User: The target is a C-type lectin domain-containing protein from Callosobruchus maculatus.

Target sequence: MKLVSIESLEKSELLVAGLTQFLGDSQSMKFWTSGKRYGNTWIWDSTGYPARYTNWGPGQPSKKGRKKTCIEAVLNITAETLKWNNMDCSVANYFICESPVHSQVHYVEP

Starting nanobody sequence: QVQLQESGGGLVQAGGSLRLSCAGSGRTSSIIISAWFRQAPGKEREFVSSIKSSDGKTVYRDSVKGRFTIARDNAANAVYLQMNSLKPEDTAVYYCAAFSREYLVLYWGQGTQVTVSS

Here is the predicted structure of the unmutated complex.
């Protein structure tokens, strides 16, 4: 199991749709993703790819604090948004995982 | 945990049809959304279709609307993708996915190859 990565708008919307059925009276939920900062680049640790799709919240990513190297996603049920913050990786948070996916090319011609 | 296994892929001529199946095993009663994604070589994985377990509402990528149909069979713990009027640009590895409320986990299958020849 790996922490979830959010590579596209459509995957973000799938997560929003699933999570809204999970939350009762709550207006928001925060959770860890696999996103981490390496130097000036944000990478999904679960895939090894740079984050090309981004959905940072207002004023994010914050440049304050050298320890804010993890991506947390923030669900707002009313707005139906899943915006990102950078945060200290040691902060306790919920998390969403996904199963591994094999990324092999299967169409190689003989 | 939930395990997903795709089947039904293969080689088909343009204009043809295929039906993909995604068999679920394990704690499948916790699945709240099922989906199909696809990935062509050198491209990012893209959404194809989804279906909610609670009410059966479906969403389709615009390029497959009217050609693809997602369906869920609760008794068989399976999700299907009926693909009609196939085009060469539909060539990809197709993955099923399921989001589980029990552990907040997005599960993926291993993928099935679909190849559409002109």
């Amino acid at each position: 199991m790996k922490l979830v990565s959010i590579e596209s708008l459509e995957k973000s919307e799938l997560l929003v749709a699933g999570l809204t059925q999970f939350l009762g009276d709550s207006q928001s939920m925060k959770f860890w993703t696999s996103g981490k900062r390496y130097g000036n680049t944000w990478i999904w640790d679960s895939t090894g790819y740079p984050a090309r799709y981004t959905n940072w919240g207002p004023g994010q990513p914050s440049k304050k604090g050298r320890k804010k190297t993890c991506i947390e996603a923030v669900l707002n049920i009313t707005a139906e948004t899943l915006k990102w913050n950078n945060m200290d990786c040691s902060v306790a948070n919920y998390f969403i995982c996904e199963s591994p996916v094999h990324s092999q090319v299967h169409y190689v011609e003989p | 945990q939930v395990q997903l296994q795709e089947s039904g892929g293969g080689l088909v001529q343009a204009g043809g049809s295929l039906r993909l199946s995604c068999a679920g095993s394990g704690r499948t009663s916790s699945i709240i959304i099922s989906a199909w994604f696809r990935q062509a070589p050198g491209k990012e994985r893209e959404f194809v279709s989804s279906i909610k377990s609670s009410d059966g509402k479906t969403v389709y990528r615009d390029s497959v609307k009217g050609r693809f149909t997602i369906a869920r069979d609760n008794a068989a713990n399976a999700v299907y993708l009926q693909m009609n009027s196939l085009k060469p640009e539909d060539t990809a590895v197709y993955y099923c996915a399921a989001f589980s409320r029990e552990y907040l986990v997005l599960y993926w299958g291993q993928g099935t190859q679909v190849t559409v020849s002109s």

Model: All structures and binding effects here are predictions from computer models, not measurements.

User: Numbering each chain sequentially, what does Leu106Lys in the nanobody's CDR3 do?

Model: It gives a large predicted loss, so the starting design remains the parent. Leu106 forms backbone-to-backbone hydrogen bonds with the target's Cys97 and Ser99 and rests against its Glu98. With lysine, no reliable binding arrangement emerges. A positive charge near a glutamate might look attractive, but burying a charge is costly, and this spot probably suits leucine's compact, nonpolar shape better.

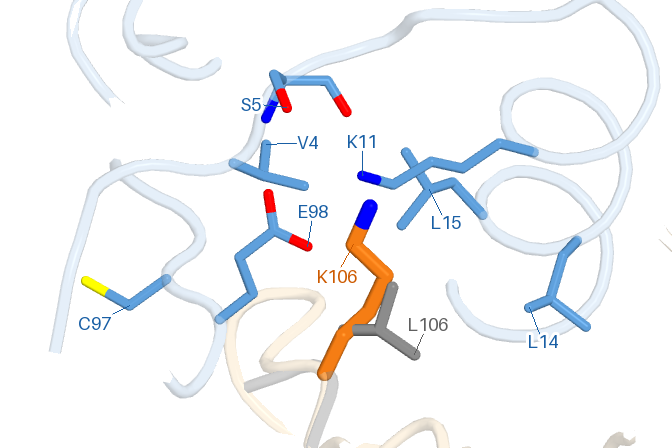
Leu106Lys is laid onto the parent's pose near the target's Leu14, Leu15, Cys97 and Glu98, with the old side chain gray, the new one orange and target residues blue. Here and below, any dashes link polar atoms that lie close in one sampled model; a bond that most other predictions lack is treated as absent in the text.

User: What about Val105Thr, next door in CDR3?

Model: This variant is predicted to bind more tightly and becomes the parent. Val105 touches the target's Met1 and Glu98, and threonine keeps the Met1 contact. Elsewhere, the binder's Ile32 gains a backbone hydrogen bond to the target's Gln21, which the binder's Lys52 now also touches.

Threonine has nearly valine's shape, with a hydroxyl in place of one methyl. It forms no hydrogen bond to the target here, so the benefit may come from a more polar side chain beside Glu98, or from a small shift in how the binder sits.

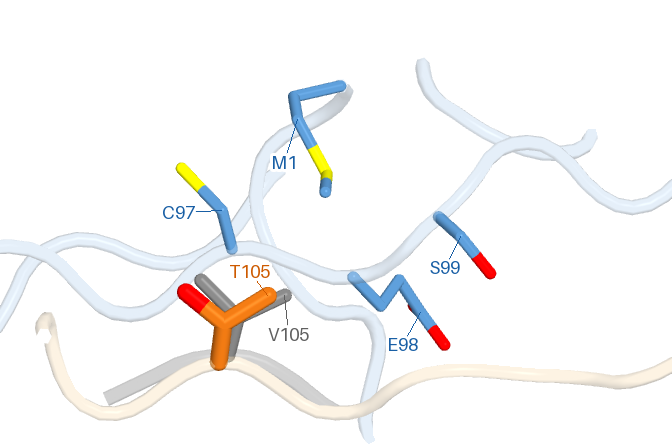
Val105Thr is shown with the target's Met1, Cys97, Glu98 and Ser99.

User: How does Phe99Val, also in CDR3, fare?

Model: The prediction is much weaker binding, and the parent stays. The binder's Phe99 lies against Leu15, Gly18 and Leu19 on a target helix and reaches the target's Ile96. Glycine has no side chain, so it leaves a hollow among these nonpolar neighbors. The valine variant has no dependable modelled complex, plausibly because valine is too short to fill that space.

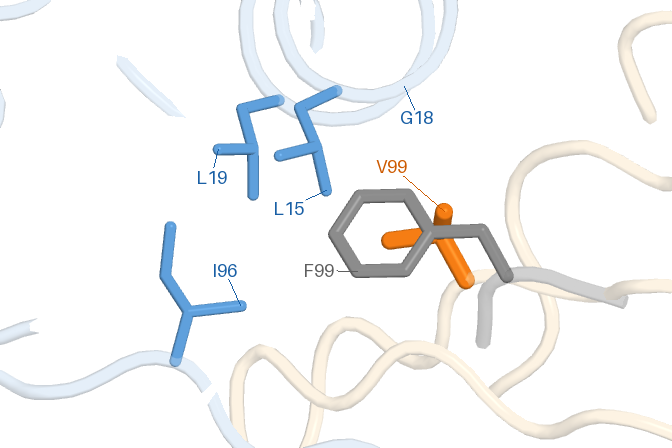
Phe99Val is shown with the target's Leu15, Gly18, Leu19 and Ile96.

User: And Phe99Tyr at the same position?

Model: That is also a large predicted loss, so Phe99 stays. Tyrosine keeps the ring but adds a hydroxyl, and the variant cannot be placed on the target with confidence. The patch formed by the target's Leu15, Gly18, Leu19 and Ile96 probably offers that hydroxyl neither room nor a good hydrogen-bonding partner.

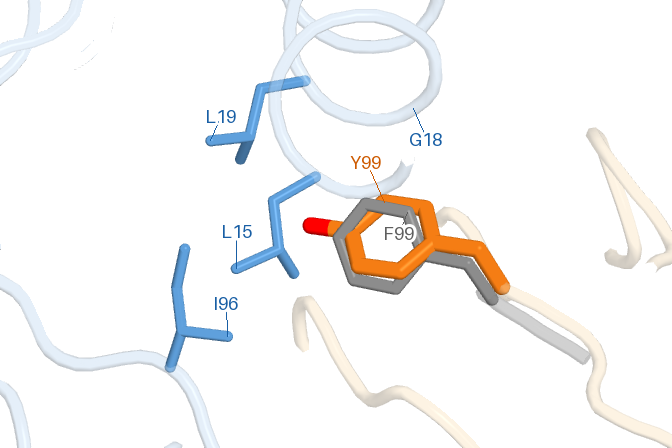
Phe99Tyr is shown against the target's Leu15, Gly18, Leu19 and Ile96.

User: What happens with Tyr107Val in CDR3?

Model: It is predicted to bind far more weakly and is dropped. Tyr107 leans on the target's Met1, and with valine no convincing complex forms. Aromatic rings pair well with methionine, and a short branched side chain may be unable to replace that broad surface.

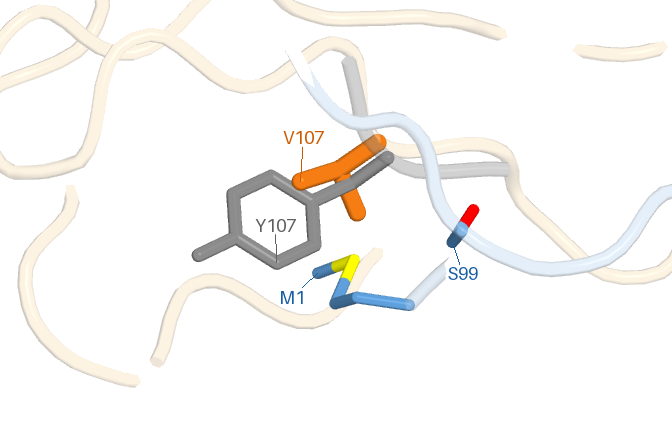
Tyr107Val is shown beside the target's Met1 and Ser99.

User: How about Tyr107Asn?

Model: Another large predicted loss follows, and the parent keeps Tyr107. Asparagine is small and polar, a poor partner for the target's Met1, and the binding arrangement again becomes uncertain. Since a nonpolar and a polar replacement both fare badly, the ring itself probably matters. The Met1 contact alone hardly explains so large an effect, so the tyrosine may also support the loop's shape.

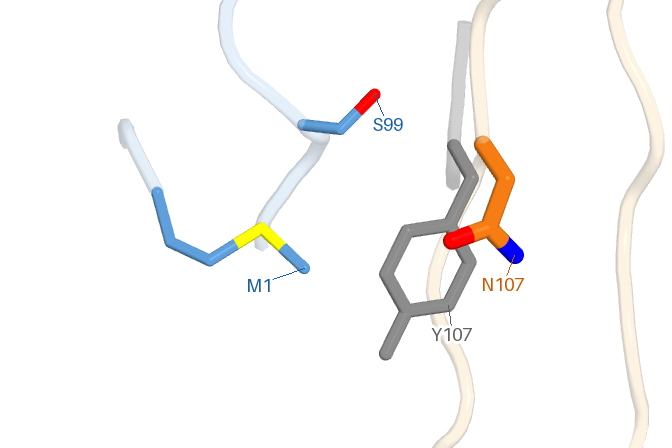
Tyr107Asn is shown with the target's Met1 and Ser99.

User: Moving to CDR1, what does Ile32Ser do?

Model: It brings a large predicted gain and becomes the new parent. Ile32 sits against the target's Gly18 and makes a backbone hydrogen bond to Gln21. Serine loses that bond but stays against Gly18 and hydrogen bonds to its backbone. Elsewhere, the binder's Lys52 leaves the target's Gln21, and its Phe99 leaves Ile96.

Glycine leaves the helix backbone exposed, and a small hydroxyl-bearing side chain can come close enough to use it. That close polar fit seems to outweigh the lost contacts.

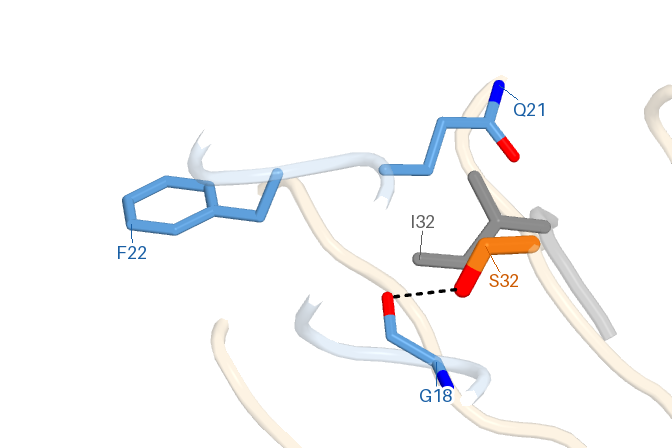
Ile32Ser is shown with the target's Gly18, Gln21 and Phe22.

User: Back in CDR3, what about Thr105Pro?

Model: Predicted binding is far weaker, so threonine stays. In the current parent, Thr105 touches the target's Met1, Cys97 and Glu98, whereas the proline variant has no trustworthy placement. Proline lacks a backbone NH and restricts the chain's angles. It probably distorts the stretch where the binder's Leu106 pairs with the target's backbone.

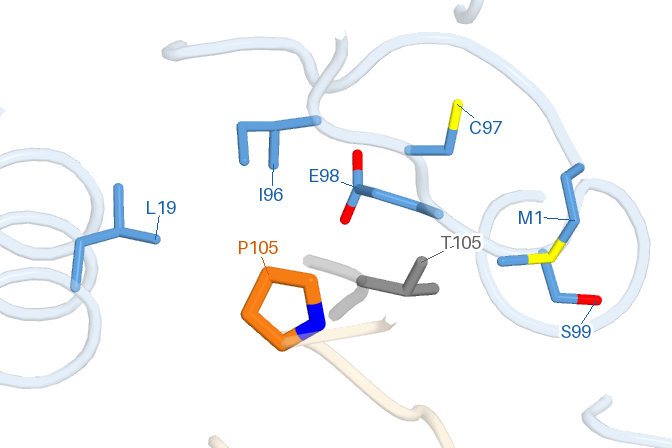
Thr105Pro is shown with nearby target residues, including Met1, Cys97, Glu98 and Ser99.

User: What does Phe99Ile give?

Model: Predicted binding is essentially unchanged, and the parent keeps phenylalanine. Isoleucine holds the same contacts with the target's Leu15, Gly18 and Leu19 and adds Leu14. The binder's Trp108 comes to rest against the target's Glu98, while its Thr105 moves off that residue.

So a ring is not required at 99. Taken with valine and tyrosine, this suggests that the site needs a fully nonpolar side chain of sufficient reach, with isoleucine's one extra carbon over valine apparently enough.

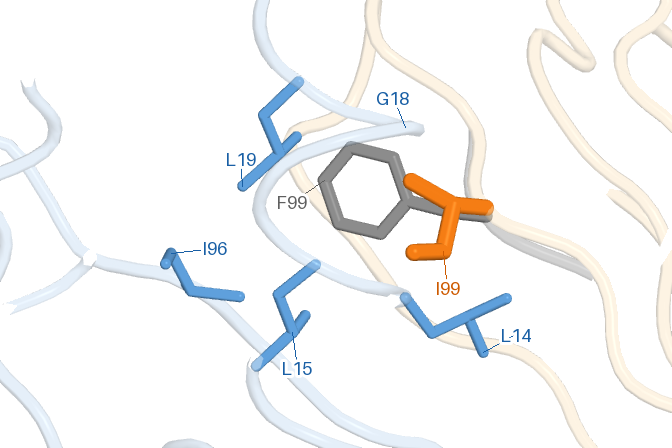
Phe99Ile is shown with the target's Leu14, Leu15, Gly18, Leu19 and Ile96.

User: How does Ser54Asp in CDR2 turn out?

Model: It makes no real difference to predicted binding and is not carried forward. Ser54 only grazes the target's Gln21, while aspartate sits against it and forms a hydrogen bond. At the edge of an interface, such a bond may do little more than replace the ones both side chains already make with water.

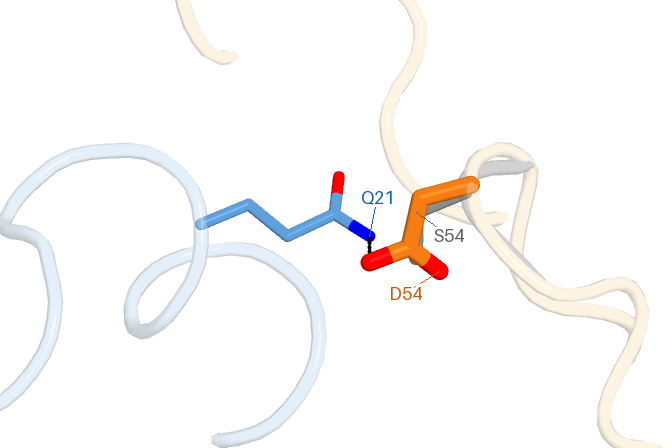
Ser54Asp is shown beside the target's Gln21.

User: What about Ala35Tyr in CDR1?

Model: The result is a large predicted loss, and alanine stays. Ala35 touches the target's Leu14. Tyrosine does too, and adds a hydrogen bond to that residue's backbone. The binder also gains a Phe47 backbone hydrogen bond and an Arg61 salt bridge, both to the target's Glu10, and its Phe99 regains Ile96.

However, the binder's Ser32 no longer lies snugly against the target's Gly18, and its Ile33 loses Leu14 and Gly18. The bulky ring seems to lever CDR1 off the helix, at a cost the new bonds do not repay.

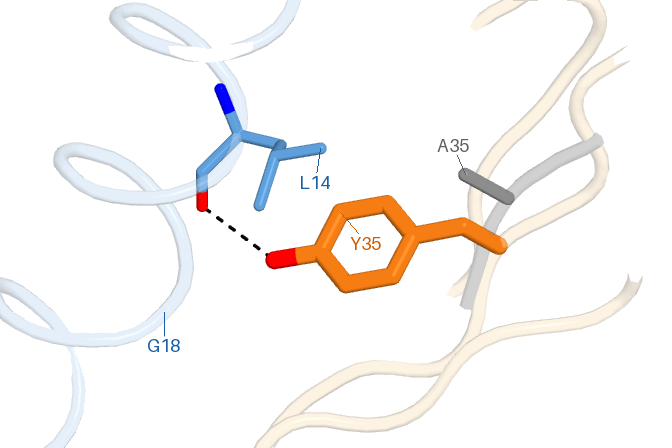
Ala35Tyr is shown with the target's Leu14 and Gly18.

User: And Ile33Val, also in CDR1?

Model: The variant is predicted to bind about as well as the parent, which stays. Ile33 touches the target's Leu14 and Gly18. Valine keeps both and adds Ala17, which the binder's Lys52 now meets as well. Either branched, nonpolar side chain appears able to cover this part of the helix.

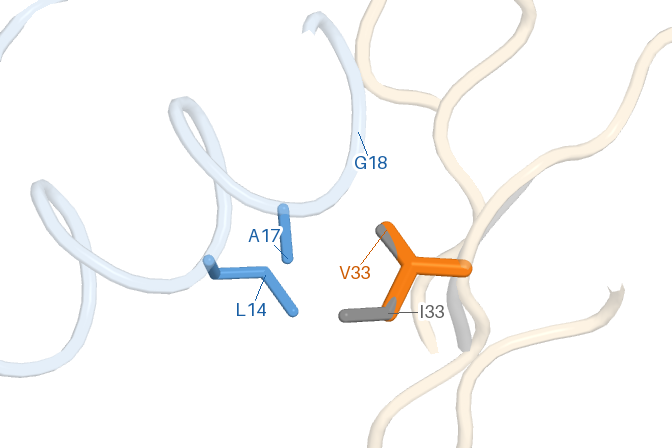
Ile33Val is shown with the target's Leu14, Ala17 and Gly18.

User: What does Arg101Ile in CDR3 do?

Model: It is a predicted gain, and this variant takes over as the parent. Both arginine and isoleucine lie against the target's Phe22. The differences appear elsewhere, as the binder's Phe99 and Leu104 both pick up the target's Ile96. Replacing a long, flexible, charged side chain with a compact, uncharged one may let CDR3 settle more closely into this nonpolar region.

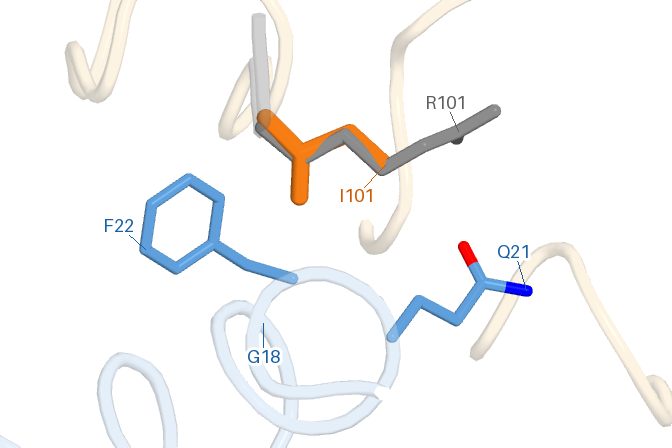
Arg101Ile is shown with the target's Gly18, Gln21 and Phe22.

User: How does Ile33Arg fare?

Model: It is predicted to bind much more weakly, so Ile33 stays. The parent's isoleucine fits against the target's Leu14 and Gly18, but no credible complex emerges with arginine. Given that valine is tolerated, the likely trouble is arginine's length and charge on a close-fitting, nonpolar helix face.

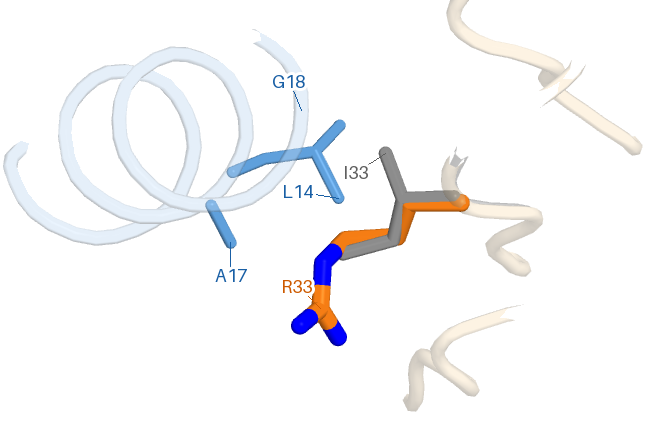
Ile33Arg is laid onto the parent's pose near the target's Leu14, Ala17 and Gly18.

User: What about Thr105Ser?

Model: There is no clear predicted gain or loss, and threonine is kept. Of Thr105's contacts with the target's Met1, Cys97 and Glu98, serine retains only Cys97, while the binder's Ile101 gains a contact with the target's Gln21. Threonine's methyl therefore seems dispensable. Considering valine and proline too, the position appears to favor a small hydroxyl-bearing residue that leaves the backbone undistorted.

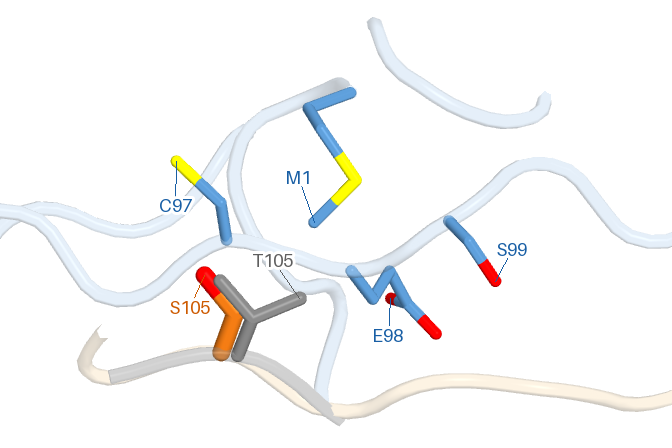
Thr105Ser is shown with the target's Met1, Cys97, Glu98 and Ser99.

User: What happens with Ala35Phe?

Model: A large predicted loss leaves the parent in place. Phenylalanine touches the target's Leu14, as alanine does, but the binder's Ile33 loses that contact. The binder's Leu104 also shifts from the target's Phe22 and Ile96 to Met29. Both tyrosine and phenylalanine displace Ile33 from Leu14, which points to the ring's bulk as the problem, with or without a hydroxyl.

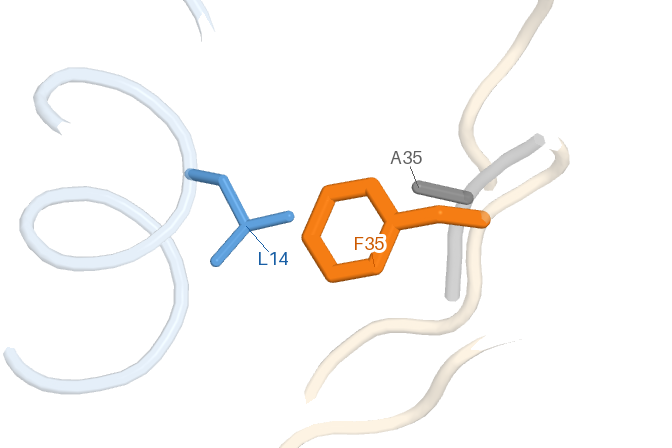
Ala35Phe is shown against the target's Leu14.

User: And Ile101Thr?

Model: Predicted binding stays about level, so the parent keeps isoleucine. Threonine touches the target's Phe22 just as isoleucine does. Since a more polar residue serves equally well, the earlier gain probably owes more to removing arginine's length or charge than to isoleucine's hydrophobicity.

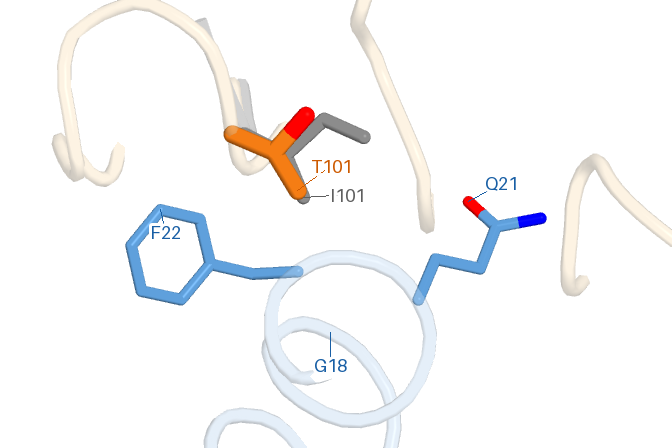
Ile101Thr is shown with the target's Gly18, Gln21 and Phe22.

User: Which design is best overall, and what does this target want from a binder?

Model: The best design carries Val105Thr, Ile32Ser and Arg101Ile. It is predicted to bind far more tightly than the starting nanobody, and its interface is modelled with confidence.

Final sequence: QVQLQESGGGLVQAGGSLRLSCAGSGRTSSISISAWFRQAPGKEREFVSSIKSSDGKTVYRDSVKGRFTIARDNAANAVYLQMNSLKPEDTAVYYCAAFSIEYLTLYWGQGTQVTVSS

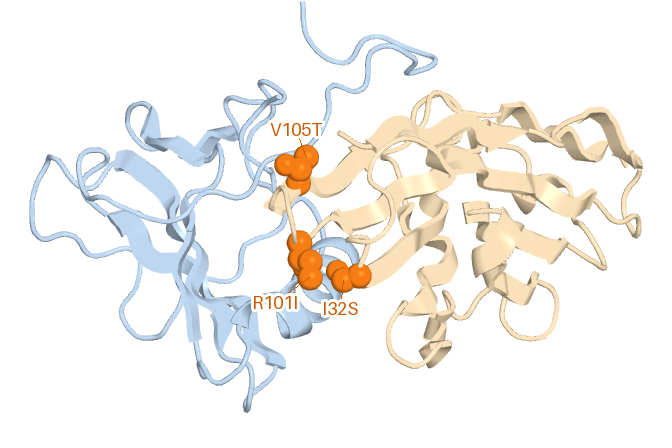
The whole final complex is shown with the target pale blue, the binder pale orange and the side chains that differ from the start as orange spheres.

The predictions favor a close fit to the target's helix from Leu14 to Phe22. On the binder, that means a serine at 32 to reach the Gly18 backbone, isoleucine or valine at 33, and a small residue such as alanine at 35. Position 99 needs enough nonpolar bulk, from phenylalanine or isoleucine, and 101 suits a compact, uncharged residue such as isoleucine or threonine.

They also favor preserving the CDR3 stretch along the target's Cys97 to Ser99, where the binder's Leu104, Leu106 and Trp108 make backbone hydrogen bonds. Threonine or serine suits 105, leucine suits 106, and tyrosine at 107 covers the target's Met1. The binder's framework adds Phe37 against Leu14, Phe47 against Glu10, Arg45 and Trp108 against Val101, and a salt bridge from Glu44 to Arg52, though no round tests these.

The predictions argue against long, positively charged side chains at binder positions 33, 101 and 106, rings at 35, valine or tyrosine at 99, proline at 105 and small replacements at 107. An added hydrogen bond brings no predicted benefit at the peripheral position 54, and new bonds do not appear to make up for disturbing the fit against the helix.